# Varying an antibody Fv against a Mor transcription activator domain

The target is a Mor transcription activator domain-containing protein from Eubacteriales.

Target sequence: MSYVRAEDILPKELIESIQQYVSGESIYIPCKEKKIWGSQTKTKQYYEIRNHEICKKHSIGFSIKKLANEYSLSEKSIQRIIRTTIFTDEAAP

Starting Fv, numbered sequentially along each chain: VH: QVQLVQSGAEVKKPGASVKVSCKASGYTDPDDFVNWVRQAPGQGLEWMGEIFIYIGNTYYDEKFQGRVTMTRDTSISTAYMELSRLRSDDTAVYYCARDHDYLEDGFPYWGQGTTVTVSS VL: DIQMTQSPSFLSASVGDRVTITCRASQSINNFLAWYQQKPEKAPKRLIYKASTLASGVPSRFSGSGSGTEFTLTISSLQPEDFATYYCQQLKNSTTTFGQGTKLEIK

A model of the two together, with the target as the first chain:
Amino acid sequence: MSYVRAEDILPKELIESIQQYVSGESIYIPCKEKKIWGSQTKTKQYYEIRNHEICKKHSIGFSIKKLANEYSLSEKSIQRIIRTTIFTDEAAP
Amino acid sequence: QVQLVQSGAEVKKPGASVKVSCKASGYTDPDDFVNWVRQAPGQGLEWMGEIFIYIGNTYYDEKFQGRVTMTRDTSISTAYMELSRLRSDDTAVYYCARDHDYLEDGFPYWGQGTTVTVSS
Amino acid sequence: DIQMTQSPSFLSASVGDRVTITCRASQSINNFLAWYQQKPEKAPKRLIYKASTLASGVPSRFSGSGSGTEFTLTISSLQPEDFATYYCQQLKNSTTTFGQGTKLEIK
């Protein structure tokens, strides 16, 4: 049933800790879930910060065209960012 | 890695409405847009509008404003386009196409198309 | 809003030929342009984006160039499977538009 003995792959101290809970039995250890693309990368964090900046600048009067040029994005992308970024601006204009 | 499967062909009379579905399978990013593009027989491609999947907000070409409604149901990974007050020149193949919020890369993923025929 | 005009509308060429299709925008679209191939009764397939970047899985005989208002799609050595209609698309503004298409026929 088990293909590998615990003492062949785990430190003795960890085995002793496991034996406080289960001994003489086979146990399943779940695979560590791999992170989904972009979920915690610096790339996703960068886009979130950039998009927040774009929305803030637009709210204080920067034009779509000026923002597109400044960030090297299309006007389409700037307008998408403004429409889709969840930005709770609690400061009154 | 993303497949888009659209609902089947439809035949409608003028004045009716049609609702086309577009179901995604495989990996999808919540920051994706679904675009709707139509093609009349022997004609080119005409963009109709887009929906942002995460929030569900839309942007339509003004040509379709007031007649088109785009929605989605994230629980079944499906986007919808409804076109009302149909007329004969709405006869076309309707495509869904999916792109990413962060990328200006055109439309990498397309559904197979849904033929809508509007005739008396 | 932004009109995209392709030339030629129809092109006939032989296998092995170098083929160039052009796309002109009514105003500058920087490099926000994509190229698509569409075979009869099939959905469009993206070939090129950002004017010159080859999409994944697209043969290297396809290339794109240009910026501003003038863009070209080049097929360096035409193959029989390249018989299709080709479209450019501007993605500069929110109302994205396509060129009218170039139908490529192989002699």
């Amino acid at each position: 049933m088990s293909y590998v003995r615990a003492e062949d792959i785990l430190p003795k101290e960890l085995i002793e800790s496991i034996q406080q809970y289960v001994s003489g039995e086979s146990i399943y250890i779940p695979c560590k879930e791999k992170k989904i693309w972009g979920s915690q990368t610096k790339t996703k964090q960068y886009y979130e910060i950039r998009n927040h900046e774009i929305c803030k600048k637009h709210s204080i009067g920067f034009s779509i065209k000026k923002l597109a040029n400044e960030y090297s994005l299309s006007e389409k992308s700037i307008q998408r960012i403004i429409r889709t970024t969840i930005f709770t601006d609690e400061a009154a204009p | 890695q993303v497949q888009l499967v659209q609902s089947g062909a439809e035949v409608k009379k003028p004045g009716a409405s049609v609702k086309v579905s577009c179901k995604a399978s495989g990996y999808t990013d919540p920051d994706d847009f679904v675009n709707w593009v139509r093609q009349a027989p022997g004609q080119g491609l005409e963009w109709m509008g887009e929906i942002f999947i995460y929030i569900g907000n839309t942007y339509y070409d003004e040509k379709f404003q007031g007649r088109v409604t785009m929605t989605r149901d994230t629980s079944i990974s499906t986007a919808y386009m409804e076109l009302s007050r149909l007329r004969s020149d709405d006869t076309a193949v309707y495509y869904c196409a999916r792109d990413h919020d962060y990328l200006e890369d055109g439309f990498p993923y397309w559904g197979q198309g849904t033929t809508v025929t509007v005739s008396s | 809003d932004i009109q995209m005009t392709q030339s030629p509308s129809f092109l006939s060429a032989s296998v092995g030929d170098r083929v160039t299709i052009t796309c002109r925008a009514s105003q500058s679209i920087n490099n926000f342009l994509a190229w698509y191939q569409q075979k009869p009764e099939k959905a469009p397939k993206r070939l090129i984006y950002k004017a010159s970047t080859l999409a994944s899985g697209v043969p290297s005989r396809f290339s794109g160039s240009g910026s501003g208002t003038e863009f070209t799609l080049t097929i360096s050595s035409l193959q029989p499977e390249d018989f299709a209609t080709y479209y450019c698309q501007q993605l500069k503004n929110s109302t994205t538009t396509f060129g009218q298409g170039t139908k490529l026929e192989i002699k």

All structures and binding outcomes here are computed predictions, not laboratory measurements.

## Step 1: light-chain K92Q

The predicted effect of light-chain K92Q on binding, judged against the starting design, is an improvement. Both lysine and glutamine form backbone-to-backbone hydrogen bonds with target Glu75 and Lys76, and the backbone of light-chain Ser94 now also bonds to Lys76. Removing a positive charge near a target lysine may ease repulsion. This variant becomes the template, the best design so far, on which further mutations are made.

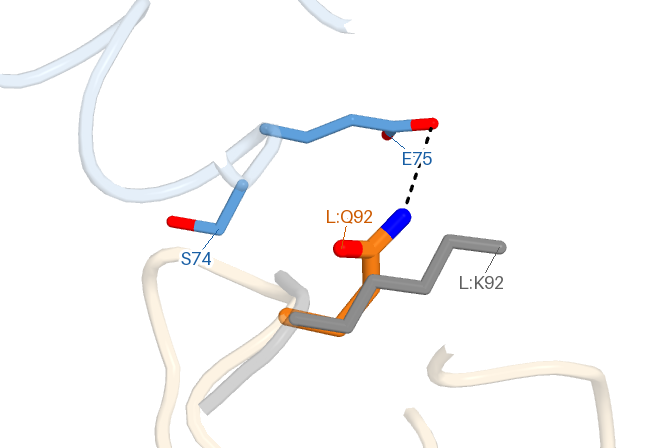
Light-chain K92Q, with the old side chain in gray, the new one in orange, and target Ser74 and Glu75 in blue. Only one of the repeated predictions is pictured each time, with dashes for its possible hydrogen bonds; only those that persist from model to model count as bonds in the text.

## Step 2: heavy-chain N57R

The mutation is heavy-chain N57R, and predicted affinity is maintained. Asparagine hydrogen-bonds to the backbone of target Arg83, whereas arginine rests against that residue, apparently an even trade. The template keeps Asn57.

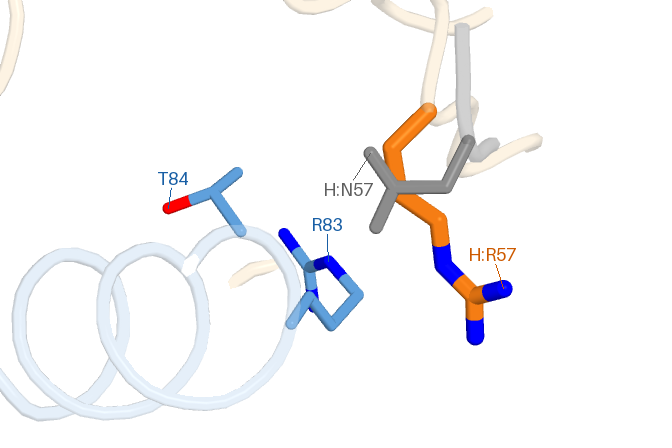
Heavy-chain N57R beside target Arg83 and Thr84.

## Step 3: heavy-chain Y102W

With heavy-chain Y102W, the binder is predicted to hold the target about as firmly. Either ring lies against target Lys44 and Tyr47, so the larger indole seems to add nothing useful. The template keeps Tyr102.

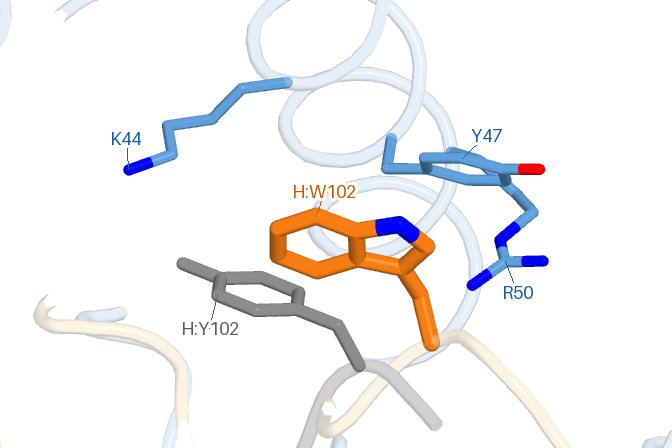
Heavy-chain Y102W with target Lys44, Tyr47 and Arg50.

## Step 4: heavy-chain Y54F

Heavy-chain Y54F makes no real difference to predicted complex formation. Tyrosine only grazes target Ile86, and phenylalanine has no lasting contact, which suggests that the hydroxyl contributes little. The template is unchanged.

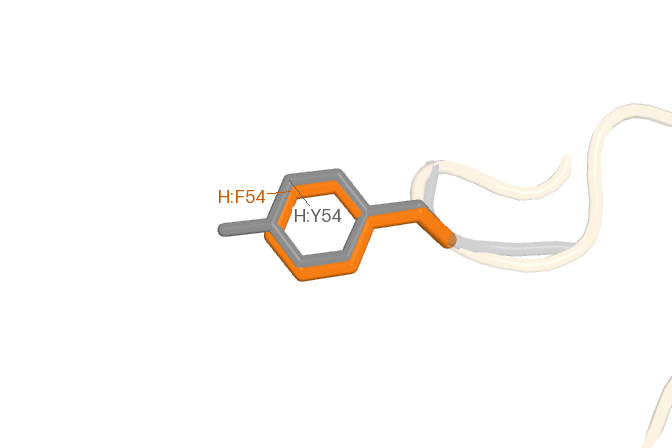
Heavy-chain Y54F, with the old binder overlaid on the new pose and no target residue near enough to draw.

## Step 5: light-chain F32L

For the light-chain F32L variant, the computed strength of binding shrinks sharply. Phenylalanine covers target Leu73 and Ser74, while leucine reaches only Ser74. The binder shifts, and although heavy-chain Tyr102 now meets target Ile81, the backbone of light-chain Leu91 loses its hydrogen bond to Ser74. The salt bridge from heavy-chain Asp29 to target Lys44 also breaks. The broad, flat ring probably helps seat the binder, and the template retains it.

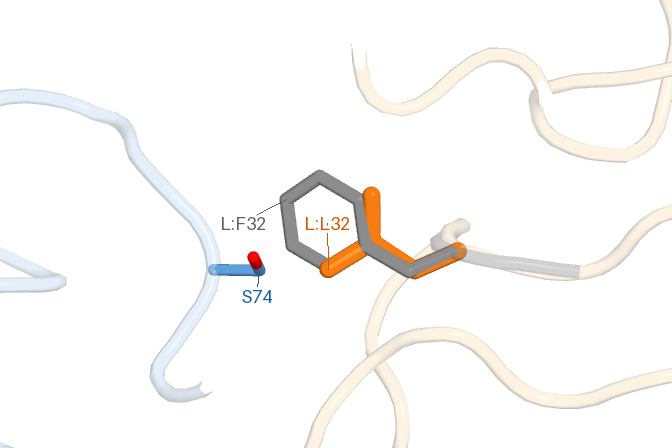
Light-chain F32L beside target Ser74, with the old binder overlaid on the new pose.

## Step 6: heavy-chain E50W and Y102Q

Judged against the template, heavy-chain E50W and Y102Q together confer diminished predicted binding. Glu50 forms salt bridges with target Lys76, Arg80 and Arg83, whereas tryptophan merely leans on the arginines. Gln102 gives up tyrosine's packing against target Lys44 and Tyr47, and just brushes Arg50 and Asn51.

The binder moves and sheds other contacts, including the hydrogen bond gained in step 1. Losing a negative charge amid basic residues is a plausible cause, though neither mutation is tested alone. Both are dropped.

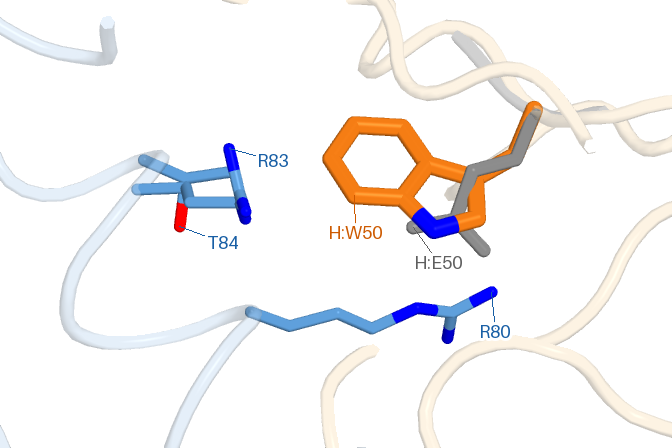
Heavy-chain E50W with target Arg80, Arg83 and Thr84, the old binder overlaid on the new pose.

## Step 7: light-chain N93Y

The effect of light-chain N93Y on modelled binding is an improvement over the template. Asparagine hardly reaches target Glu75 and Lys76, while tyrosine settles against Glu75. The added ring surface likely outweighs the packing lost between heavy-chain Glu104 and target Ser77. N93Y joins K92Q in the template.

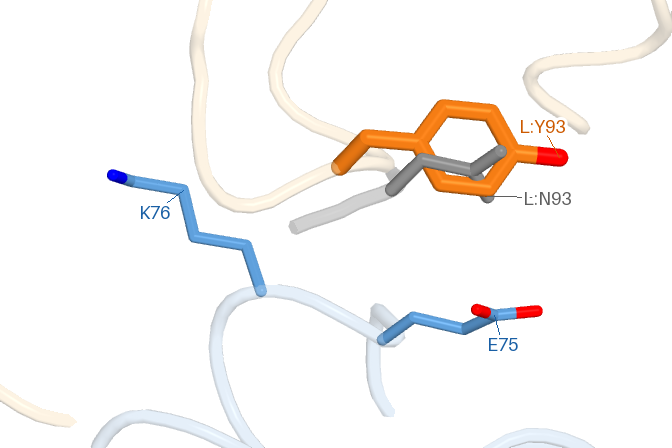
Light-chain N93Y beside target Glu75 and Lys76.

## Step 8: heavy-chain F33Q

Next comes heavy-chain F33Q, and predicted affinity worsens. Phenylalanine spans target Arg80 and Thr84, but glutamine keeps only the Arg80 contact, and the binder changes position. A flexible polar side chain seems a poor substitute for a rigid ring lying across neighboring turns of a helix. The template keeps Phe33.

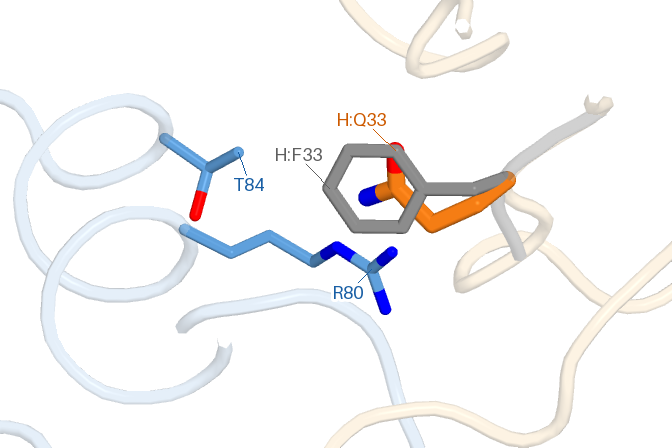
Heavy-chain F33Q with target Arg80 and Thr84, the old binder overlaid on the new pose.

## Step 9: heavy-chain D99N and light-chain S94T

With heavy-chain D99N and light-chain S94T, the binder is expected to hold the target far less firmly. The salt bridge from Asp99 to target Arg80 becomes a hydrogen bond from a neutral amide. Thr94 preserves serine's hydrogen bonds to target Lys76 and Gln79, and heavy-chain Tyr27 gains one to target Gln40. The lost charge is the likelier cause, but a cost from threonine cannot be excluded. Neither mutation is kept.

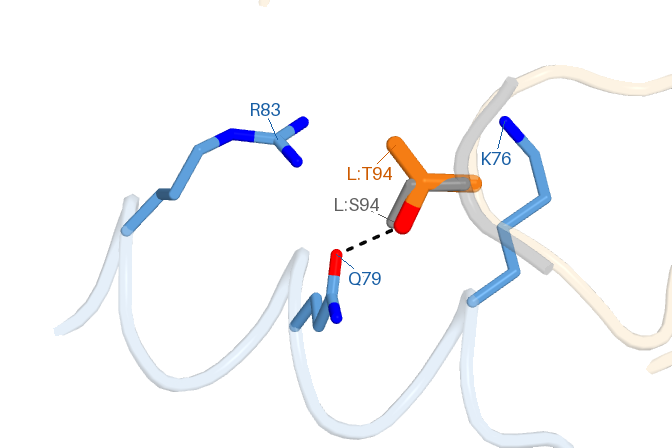
Light-chain S94T with target Lys76, Gln79 and Arg83.

## Step 10: heavy-chain I55L

Heavy-chain I55L has no appreciable consequence for predicted complex formation. Although the binder shifts, leucine touches target Thr84 and Ile86 as isoleucine does. These equally sized hydrophobic side chains appear interchangeable here, and the template stays as it is.

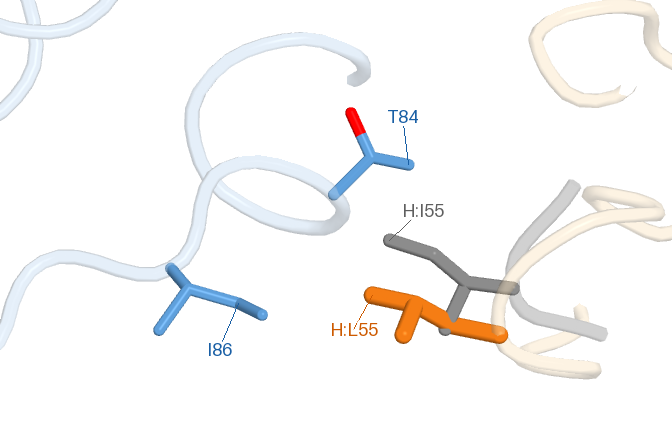
Heavy-chain I55L beside target Thr84 and Ile86.

## Step 11: heavy-chain Y102R

For the heavy-chain Y102R variant, the computed strength of binding persists. Arginine lies against target Tyr47 as tyrosine does, suggesting that an aromatic ring is not required. Heavy-chain Asp29 loses its salt bridge to target Lys44 at no evident cost. The template keeps Tyr102.

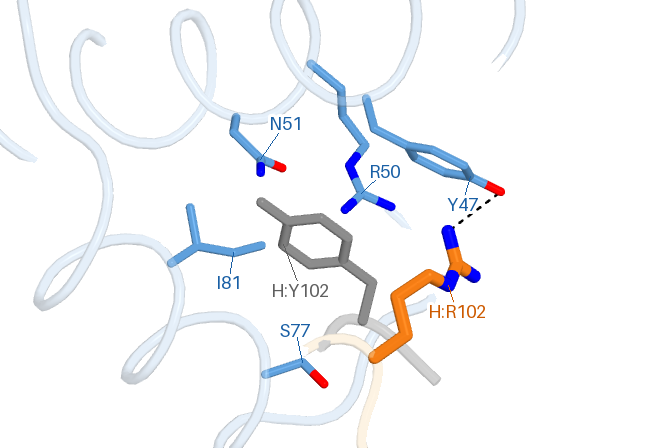
Heavy-chain Y102R with target Tyr47, Arg50, Asn51, Ser77 and Ile81.

## Step 12: light-chain S94H

Judged against the template, light-chain S94H confers essentially no change in predicted binding. Histidine keeps the backbone hydrogen bond to target Lys76 and trades the bond to Gln79 for packing against both residues.

In the heavy chain, Tyr54 gains contact with target Ile86 and the Thr58 backbone bonds to target Arg83, while Glu50 loses its salt bridge to that arginine. These changes may cancel out. The template keeps Ser94.

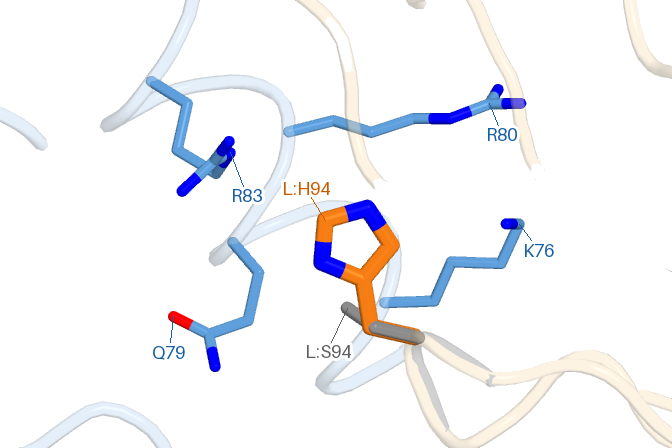
Light-chain S94H with target Lys76, Gln79, Arg80 and Arg83, the old binder overlaid on the new pose.

## Step 13: heavy-chain I55W and D101L

The joint effect of heavy-chain I55W and D101L on predicted binding is an improvement. Trp55 retains isoleucine's contacts with target Thr84 and Ile86, extends to Ala91, and hydrogen-bonds to the Thr84 backbone. Where Asp101 scarcely meets target Arg80, Leu101 nestles against both Arg80 and Ile81. Elsewhere, heavy-chain Tyr27 gains packing against target Ile36, and heavy-chain Asp29 loses its salt bridge to target Lys44.

Both new side chains plausibly bury more nonpolar surface, so neither can take the credit alone. Both enter the template.

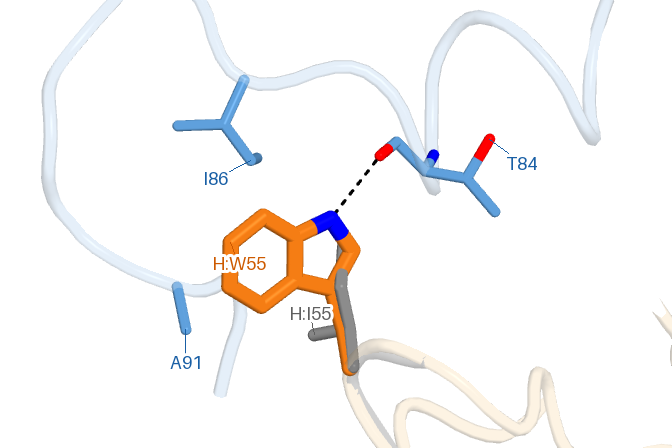
Heavy-chain I55W with target Thr84, Ile86 and Ala91, the old binder overlaid on the new pose.

## Step 14: heavy-chain F33D and Y102K

Heavy-chain F33D and Y102K come together, and predicted affinity worsens greatly. Asp33 gains a salt bridge to target Arg80 but forfeits the ring's packing against Arg80 and Thr84. Lys102, like tyrosine, touches target Tyr47. Heavy-chain Trp55 loses its hydrogen bond to Thr84, although heavy-chain Asn57 gains one to that residue and heavy-chain Glu50 now presses against Arg80.

Given steps 8 and 11, the missing Phe33 ring is the stronger suspect, though the mutations are not separated. Neither is kept.

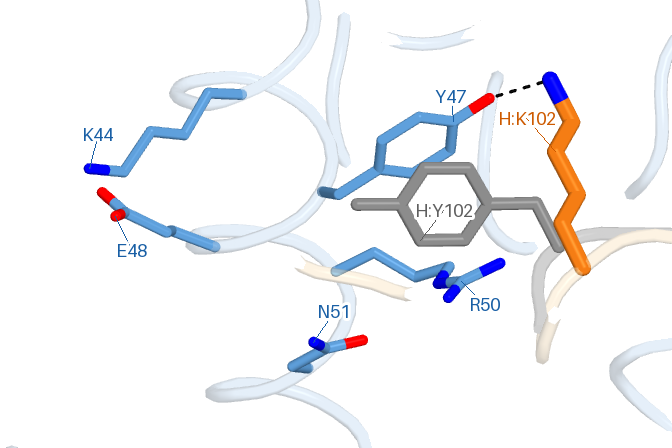
Heavy-chain Y102K with target Lys44, Tyr47, Glu48, Arg50 and Asn51.

## Step 15: heavy-chain Y27R

With heavy-chain Y27R, the modelled binder holds the target about as firmly. Tyrosine rests on target Ile36 and hydrogen-bonds to its backbone, whereas arginine finds no stable partner. That contact therefore seems dispensable. The template keeps Tyr27.

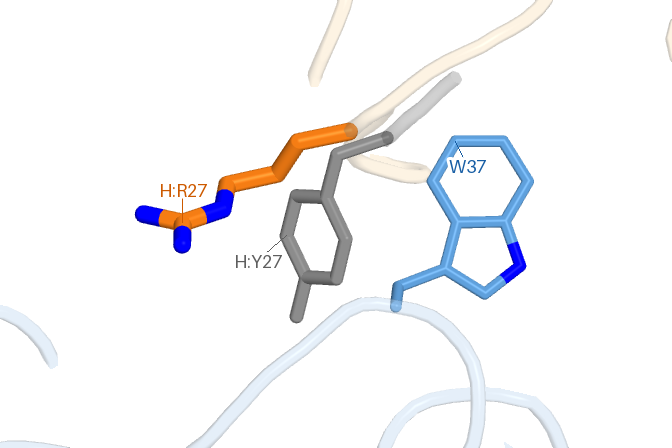
Heavy-chain Y27R near target Trp37, with the old binder overlaid on the new pose.

## The final design

The best design is the template from step 13, carrying light-chain K92Q and N93Y with heavy-chain I55W and D101L. Its predicted binding is far better than that of the starting design, and its interface is modelled with moderate confidence.

Final Fv: VH: QVQLVQSGAEVKKPGASVKVSCKASGYTDPDDFVNWVRQAPGQGLEWMGEIFIYWGNTYYDEKFQGRVTMTRDTSISTAYMELSRLRSDDTAVYYCARDHLYLEDGFPYWGQGTTVTVSS VL: DIQMTQSPSFLSASVGDRVTITCRASQSINNFLAWYQQKPEKAPKRLIYKASTLASGVPSRFSGSGSGTEFTLTISSLQPEDFATYYCQQLQYSTTTFGQGTKLEIK

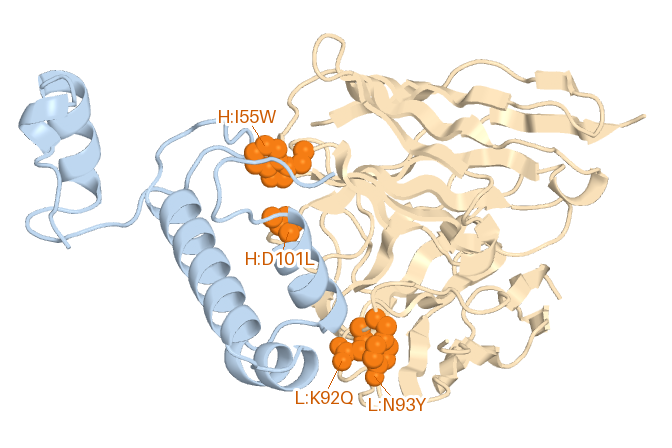
The whole final complex, with the target in pale blue, the binder in pale orange and side chains that differ from the start as orange spheres.

## What this target wants from a binder

The predictions favor both acidic and nonpolar side chains along the target's basic helix, from Glu75 to Thr84. In the heavy chain, Glu50 and Asp99 supply the negative charge facing target Lys76, Arg80 and Arg83, and Phe33 lays a ring across target Arg80 and Thr84. Bulky, hydrophobic heavy-chain Trp55 and Leu101, favored as a pair, extend the packing to target Ala91 and Ile81.

In the light chain, the predictions favor aromatic Phe32 against target Leu73 and Ser74, aromatic Tyr93 against target Glu75, and neutral glutamine over lysine at position 92.

Heavy-chain positions 27, 54, 57 and 102 and light-chain position 94 tolerate the single mutations tried, without predicted gain. Avoid removing the rings of light-chain Phe32 and heavy-chain Phe33, even where a salt bridge would take the latter's place. Neutralizing heavy-chain Glu50 or Asp99 also looks unfavorable, although that evidence comes only from paired mutations.